Minibinder edits against a heptose bisphosphate phosphatase

The binder covers a patch of D-glycero-alpha-D-manno-heptose-1,7-bisphosphate 7-phosphatase where a helix runs beside an exposed strand edge, with nonpolar side chains between them and charged ones around the rim. All structures and effects on binding described here come from computation, not experiment.

Target sequence: MKTKALFLDRDGVINIDKKYVYKIEDFEFCDGIFELCRYFLARNYLLFIATNQSGIARGYYKESDFFKLCDYMLKEFAKQDIKIDKIYHCPHLEGCECRKPKAGMLLKAKDEFDLDMKNSIFIGDNLSDMQAGLNADIGTLILVNEEKKEGDFFRQFKNLKEILNFFKEKDI

Starting binder, 69 residues: MKIDSDDYTLKEFYVYEEDGVNYLYEYFDLDGSSYYVSGFFIKKTKKLYLYMYDPEDDSYKYKKVFVLE

Here is the predicted structure of the unmutated complex.
């Protein structure tokens, strides 16, 4: 049996999106993210982060800034009894296969961990996340955004709490 | 502590404590590349989380090594 995964965008899903967040002091966890992660860990999902980080290519911050923030984030997850299986990032603006809406990061995780993508979940805050998930054949695509977006291949919720309630109802 | 490390040797590490977390950092060399491990021992749960930074993975750098109890 292949393993199921929960894929998470970082900005707007794990942390509040403040545009080009690279400093620890600017990194604020979204309400409900720890409870959501624990819910899926208890159900034997692997957890992955797939994040566009074009601020690196734009020169706003360095790979080393991203690594420092990752260490902080991973420590805070560990304090919450949450393991992250791998972080995938795209530092590019163009000329790559990894920048969402392309599926490169998701497909790399699929191959590396032999994942069941059809029974996996991707939660993102942008239409490019939904398209990347579709391109990777992820069966459940969730958009978390307060603004209603056009599309019929994903389900939308205003916040992480509503997402968790949806899955709790479905698993009864 | 057990690390699945057939391909590398732990040489030196640095330990300090902050916010109820003991940090462990280690460099090791493998096939001409230096790798970096970040360790977080969480006193409350008594678990050790180890994550490896892989400089040869240009876009996919942090992965869980293991969690020990």
């Amino acid at each position: 049996m292949k393993t199921k995964a929960l894929f998470l965008d970082r900005d707007g899903v794990i942390n509040i999106d403040k545009k080009y967040v690279y400093k620890i002091e600017d990194f604020e966890f979204c309400d409900g993210i720890f409870e959501l992660c624990r819910y899926f860990l208890a159900r034997n999902y692997l957890l992955f982060i797939a994040t566009n980080q074009s601020g690196i290519a734009r020169g706003y911050y360095k790979e080393s800034d991203f690594f420092k923030l990752c260490d902080y984030m991973l420590k805070e997850f560990a304090k919450q009894d949450i393991k992250i299986d791998k972080i995938y990032h795209c530092p590019h603006l163009e000329g790559c296969e990894c920048r969402k809406p392309k599926a490169g990061m998701l497909l790399k995780a699929k191959d590396e961990f032999d994942l069941d993508m059809k029974n996996s979940i991707f939660i993102g805050d942008n239409l490019s996340d939904m398209q990347a998930g579709l391109n990777a054949d992820i069966g459940t695509l969730i958009l978390v955004n307060e603004e209603k977006k056009e599309g019929d291949f994903f389900r939308q919720f205003k916040n992480l709490k509503e997402i968790l309630n949806f899955f709790k109802e479905k698993d009864i | 502590m057990k690390i699945d490390s057939d391909d590398y040797t732990l040489k030196e590490f640095y330990v300090y404590e902050e916010d109820g977390v003991n940090y462990l950092y280690e460099y090791f060399d493998l096939d001409g590349s230096s790798y970096y491990v970040s360790g977080f021992f969480i006193k409350k749960t008594k678990k050790l989380y180890l994550y490896m930074y892989d400089p040869e993975d240009d876009s996919y750098k942090y992965k869980k090594v293991f969690v020990l109890e």

The binder lays its sheet across the target helix bearing F67, D71, L74, K75 and A78, and pairs its fifth strand with the target's stretch from D85 to H89. Every edit is to the binder. Each trial modifies the template, meaning the best design so far.

1. Binder Y49 touches target A78 and K83 and hydrogen-bonds to D81. Y53 rests on target F67, Y60 on Y88, M105 and K108, and K61 on F67 and H89. Does Y49K + Y53F + Y60F + K61M leave predicted binding unchanged? No, it falls sharply, and the template stays. No reliable pose emerges. Replacing the ring at 49 with a positive charge near target K83 may hurt, but the edits cannot be judged separately.

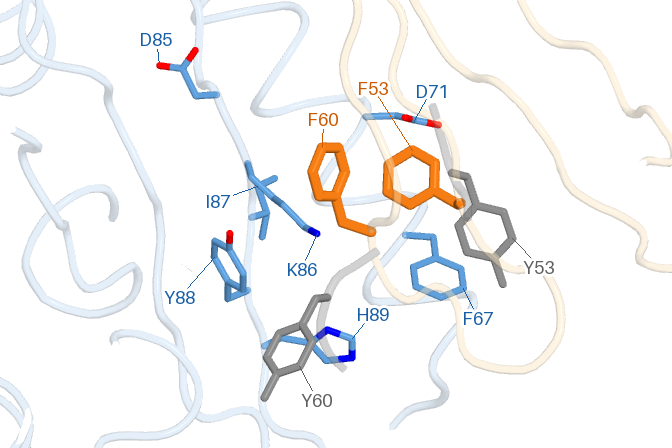
Y60F and Y53F near target F67, I87 and Y88, with old side chains gray, new ones orange and target residues blue. Here and below, any dashes link polar atoms that lie close in one sampled model; the text follows the consensus of the predictions, so the two can differ.

2. Binder Y49 and Y53 sit as before, and D58 has no steady contact. Y62 lies among target F67, C70, D71 and L74 and pairs its backbone with I87. How should Y49W + Y53K + D58H + Y62L rank against the template in predicted binding? Above it, so this becomes the template. W49 covers target A78 and D81 through K83, while K53 keeps F67 and forms a salt bridge with D71. H58 hydrogen-bonds to target E63, touches P91 and pairs with H89.

The fifth strand also slides along the target: binder L62 now pairs with target D85, and Y60 leaves Y88 and K108 for Y62's former site. Longer strand pairing and complementary charge could both help, though no edit earns the credit alone.

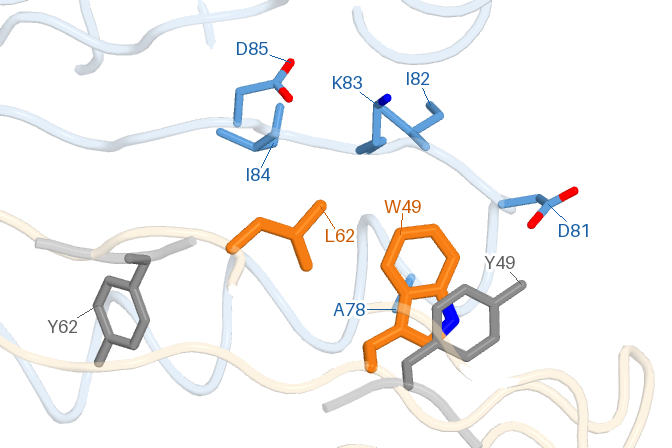
Y62L and Y49W beside target A78, D81, K83 and D85.

3. Binder S59, in the fifth strand, touches target K86. Does S59T compromise binding? It is predicted to strengthen it, and is carried forward. T59 reaches target Y88 as well as K86. Nearby, binder D57 loses its salt bridge to K86 and gains a backbone hydrogen bond to K108. Threonine suits strands, and its extra methyl probably improves packing.

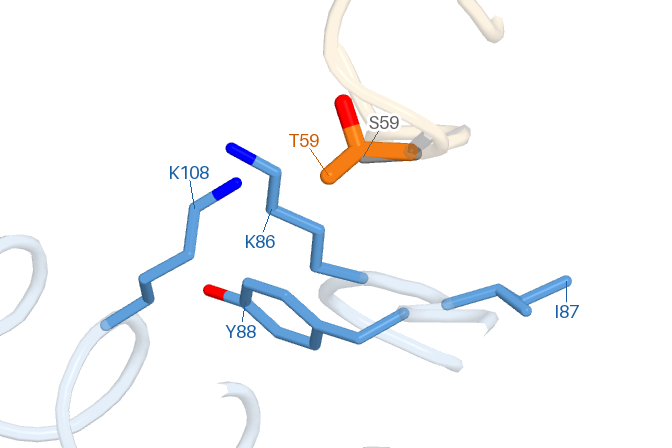
S59T with target K86, I87, Y88 and K108.

4. Binder N22, in the second strand, has no steady contact. Y51 touches target L74 and hydrogen-bonds to the I84 backbone, H58 meets E63, H89 and P91, and Y60 sits between F67 and I87. What is the predicted binding outcome of N22P + Y51D + H58F + Y60W? A large reduction, leaving the template in place. The variant finds no dependable pose. Proline can break a strand, and aspartate is a poor partner for target L74, so several causes are plausible.

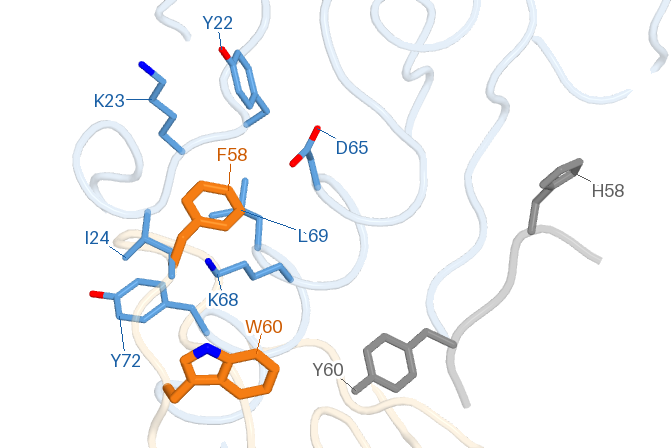
Y60W and H58F in an overlay, with target Y22, K23, D65 and K68 among the residues drawn.

5. Binder D54, at the end of the fourth strand, only grazes target F67. Is D54G expected to enhance or reduce affinity? It is expected to reduce it greatly, and is dropped. G54 has no steady contact. Binder K53 loses its salt bridge to target D71, P55 leaves F67, and D57 loses its backbone bond to K108, despite new contacts from T59 to I87 and K61 to F113. Aspartate probably shapes the adjoining turn, which flexible glycine loosens.

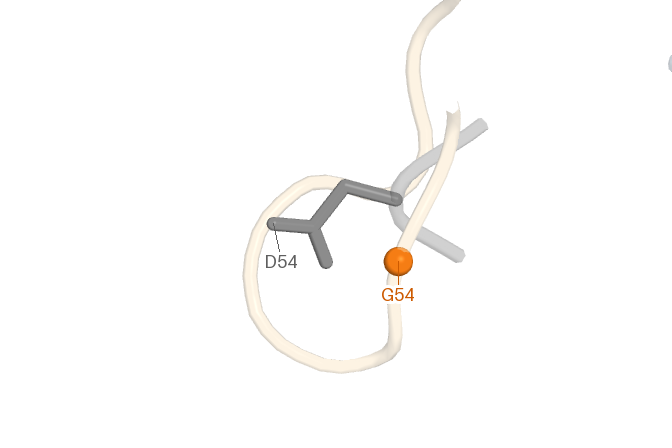
D54G, with no target residue near enough to draw.

6. Binder Y51 meets target L74 and I84, K53 meets F67 and D71, D54 grazes F67, and L62 lies against K83 and D85. Is Y51R + K53E + D54Y + L62E good or bad for predicted binding? Very bad, so the template stands. No pose can be trusted. E53 and E62 would face target D71 and D85, making repulsion a likely contributor, and the aspartate at 54 is again missing.

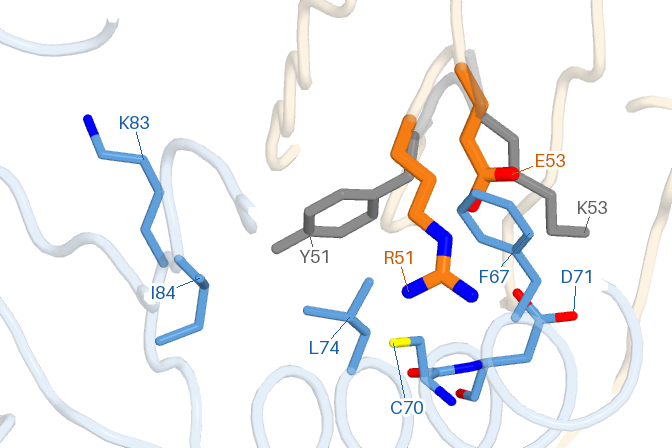
Y51R and K53E overlaid near target F67, D71, L74 and I84.

7. Binder I3, in a loop near the chain's start, has no steady target contact. Does I3P leave predicted binding unchanged? No, it rises, and this variant becomes the template. P3 makes no steady contact either, so the contacts do not explain the gain.

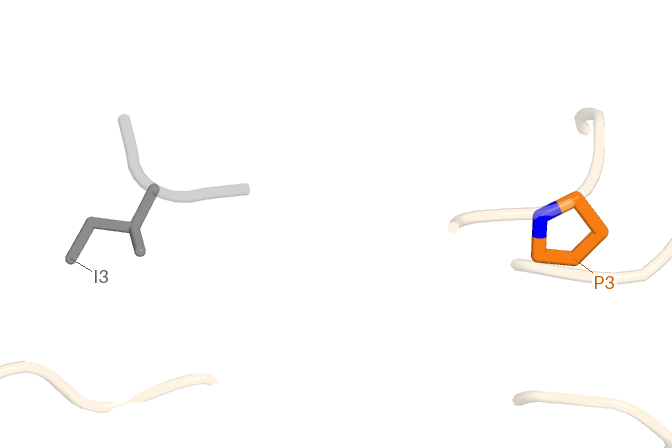
I3P, with no target residue within drawing distance.

8. Binder F40, in the third strand, lies across target D71, L74 and K75. Where should F40I rank against the template in predicted binding? Below it, so F40 stays. I40 keeps target L74 and K75 but loses D71. The hydrogen bonds from binder S38 to D71 and from Y51 to the I84 backbone also disappear. The broad ring seems to seat the sheet on the helix better than a shorter, branched side chain.

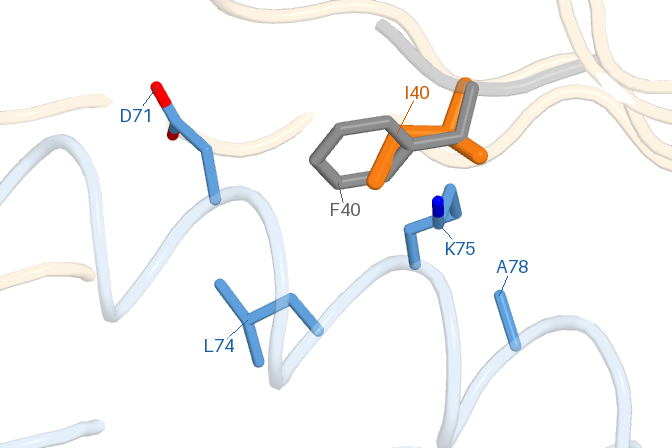
F40I against target D71, L74, K75 and A78.

9. Binder T9 and Y14, in the first strand, and V65, in the fifth, lack steady contacts, while F40 spans target D71, L74 and K75. Does T9I + Y14T + F40I + V65I compromise binding? Yes, it is predicted to, and the template is unchanged. I9 and T14 stay off the target, and I65 reaches target K83. The losses seen with F40I alone recur, making that edit the likeliest cause.

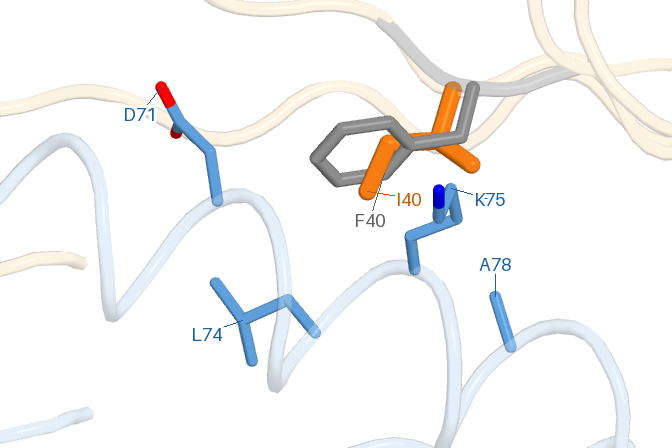
F40I in the combined variant, beside target D71, L74, K75 and A78.

10. Binder Y60 touches target F67, C70, D71 and L74, hydrogen-bonds to D71 and pairs with I87. What is the predicted binding outcome of Y60I? No meaningful shift, and Y60 is retained. I60 gives up target D71 and L74 but keeps F67, C70 and the pairing with I87. Nonpolar packing and backbone bonds apparently matter more here than the hydroxyl.

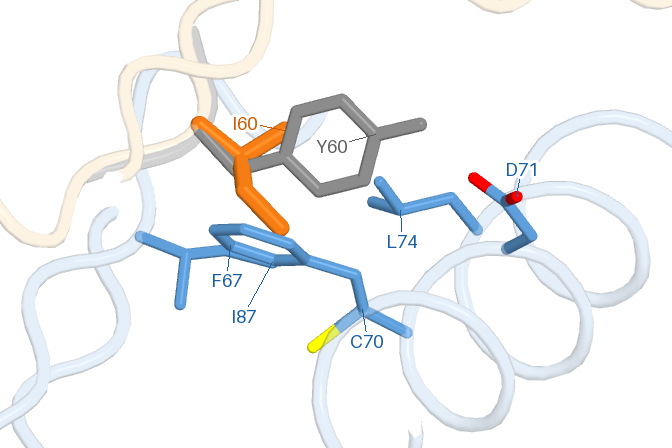
Y60I among target F67, C70, D71, L74 and I87.

11. Binder V21 touches target K75, F40 lies on the helix, W49 covers A78 and D81 through K83, and D57 forms a salt bridge and backbone bond with K108. Is V21L + F40D + W49E + D57W expected to enhance or reduce affinity? A steep reduction is expected, and none of these edits is kept. The model settles on no convincing pose. Acids replacing rings near target D71 and D81 probably cost packing and add repulsion, while W57 cannot form a salt bridge.

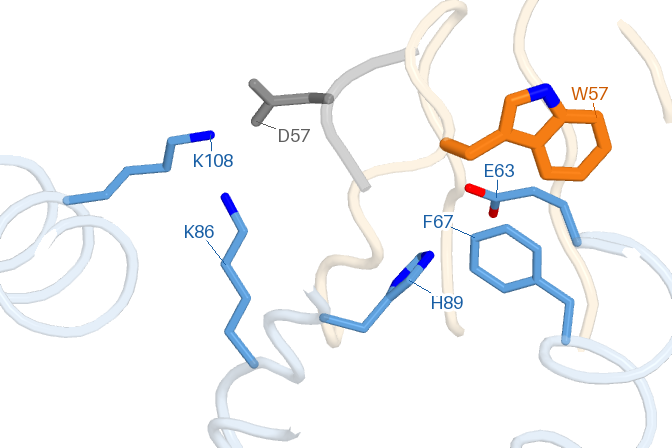
D57W in an overlay with target E63, F67, K86, H89 and K108.

12. Binder S38, in the third strand, hydrogen-bonds to target D71, while N22, G39 and V65 have no steady contacts. Is N22I + S38T + G39S + V65I good or bad for predicted binding? Good, and the whole set joins the template. T38 only brushes target D71, I65 touches K83, and I22 and S39 stay off the target. The S38 hydrogen bond thus looks dispensable. The new residues may steady the sheet, though none is tested alone.

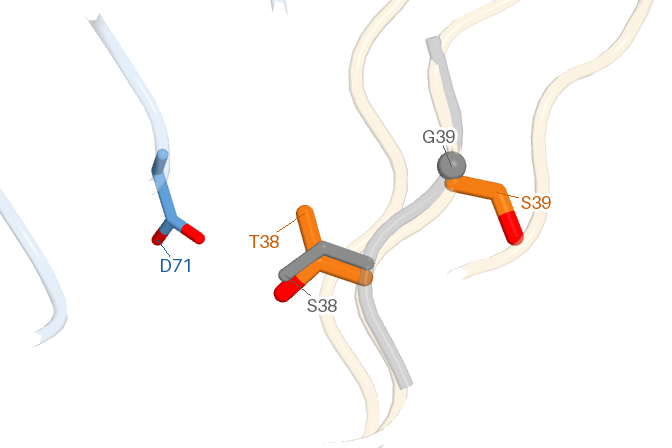
S38T and G39S near target D71.

13. Binder I42 rests on target A78 and K79, Y51 meets L74 and I84, D57 holds K108, and L62 meets K83 and D85. Does I42R + Y51F + D57E + L62V leave predicted binding unchanged? No, it drops steeply, and the template remains. The pose is too uncertain to read. R42 would bring a positive charge near target K79, and F51 lacks the hydroxyl to bond with I84. Either could contribute.

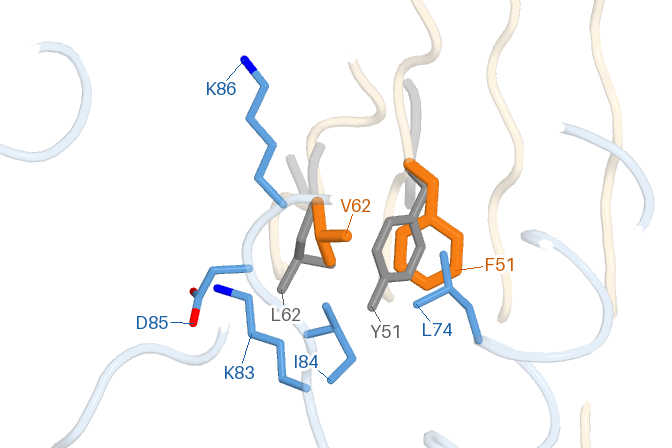
L62V and Y51F with target L74, K83, I84 and D85.

14. Binder V21 touches target K75 and K79, F40 and Y51 flank L74, and Y60 sits between F67 and I87. How should V21Y + F40H + Y51W + Y60V rank in predicted binding? Far below the template, which is kept. Y21 just brushes target G95, the other new residues make no steady contact, and binder Y23 leaves K75. Reshaping so much of the nonpolar face at once probably dislodges the binder.

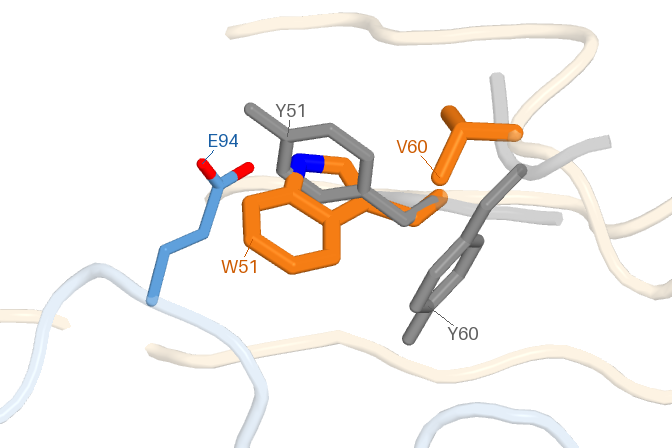
Y60V and Y51W in an overlay, with target E94 drawn.

15. Binder D57, in the loop before the fifth strand, holds target K108 by a salt bridge and a backbone bond. Does D57E compromise binding? Yes, predicted binding weakens, so D57 stays. E57 keeps both interactions, so the contacts do not explain the loss. The shorter aspartate may suit the turn better.

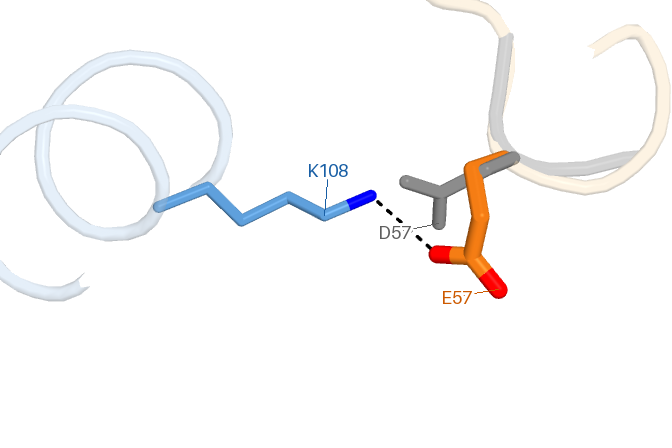
D57E beside target K108.

The best design comes from trial 12 and carries I3P + N22I + S38T + G39S + Y49W + Y53K + D58H + S59T + Y62L + V65I. Its modelled interface is confident, and it is predicted to bind far better than the start.

Final binder: MKPDSDDYTLKEFYVYEEDGVIYLYEYFDLDGSSYYVTSFFIKKTKKLWLYMKDPEDHTYKLKKIFVLE

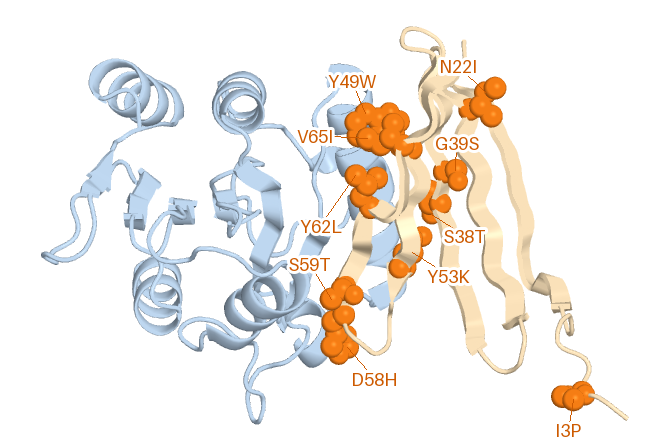
The whole final complex, with the target pale blue, the binder pale orange and side chains that differ from the start as orange spheres.

The predictions favor a binder that pairs a strand with this target and covers the neighboring helix. Binder H58, Y60 and L62 pair with target H89, I87 and D85, and threonine beats serine at 59. Position 60 takes tyrosine or isoleucine about equally, while 40 prefers phenylalanine to isoleucine. V21, I42, W49 and Y51 complete the nonpolar cover, with Y51 also bonding to the target I84 backbone, although their individual contributions are untested.

Around the rim, the favored design matches charges: binder K47 to target D81, K53 to D71, D57 to K108 and K61 to E112. It keeps aspartate at 54 and 57, and proline at 3. The predictions argue against glycine at 54, glutamate at 57 and, on evidence from combined edits only, charges in the nonpolar face, like charges across the interface and proline within a strand.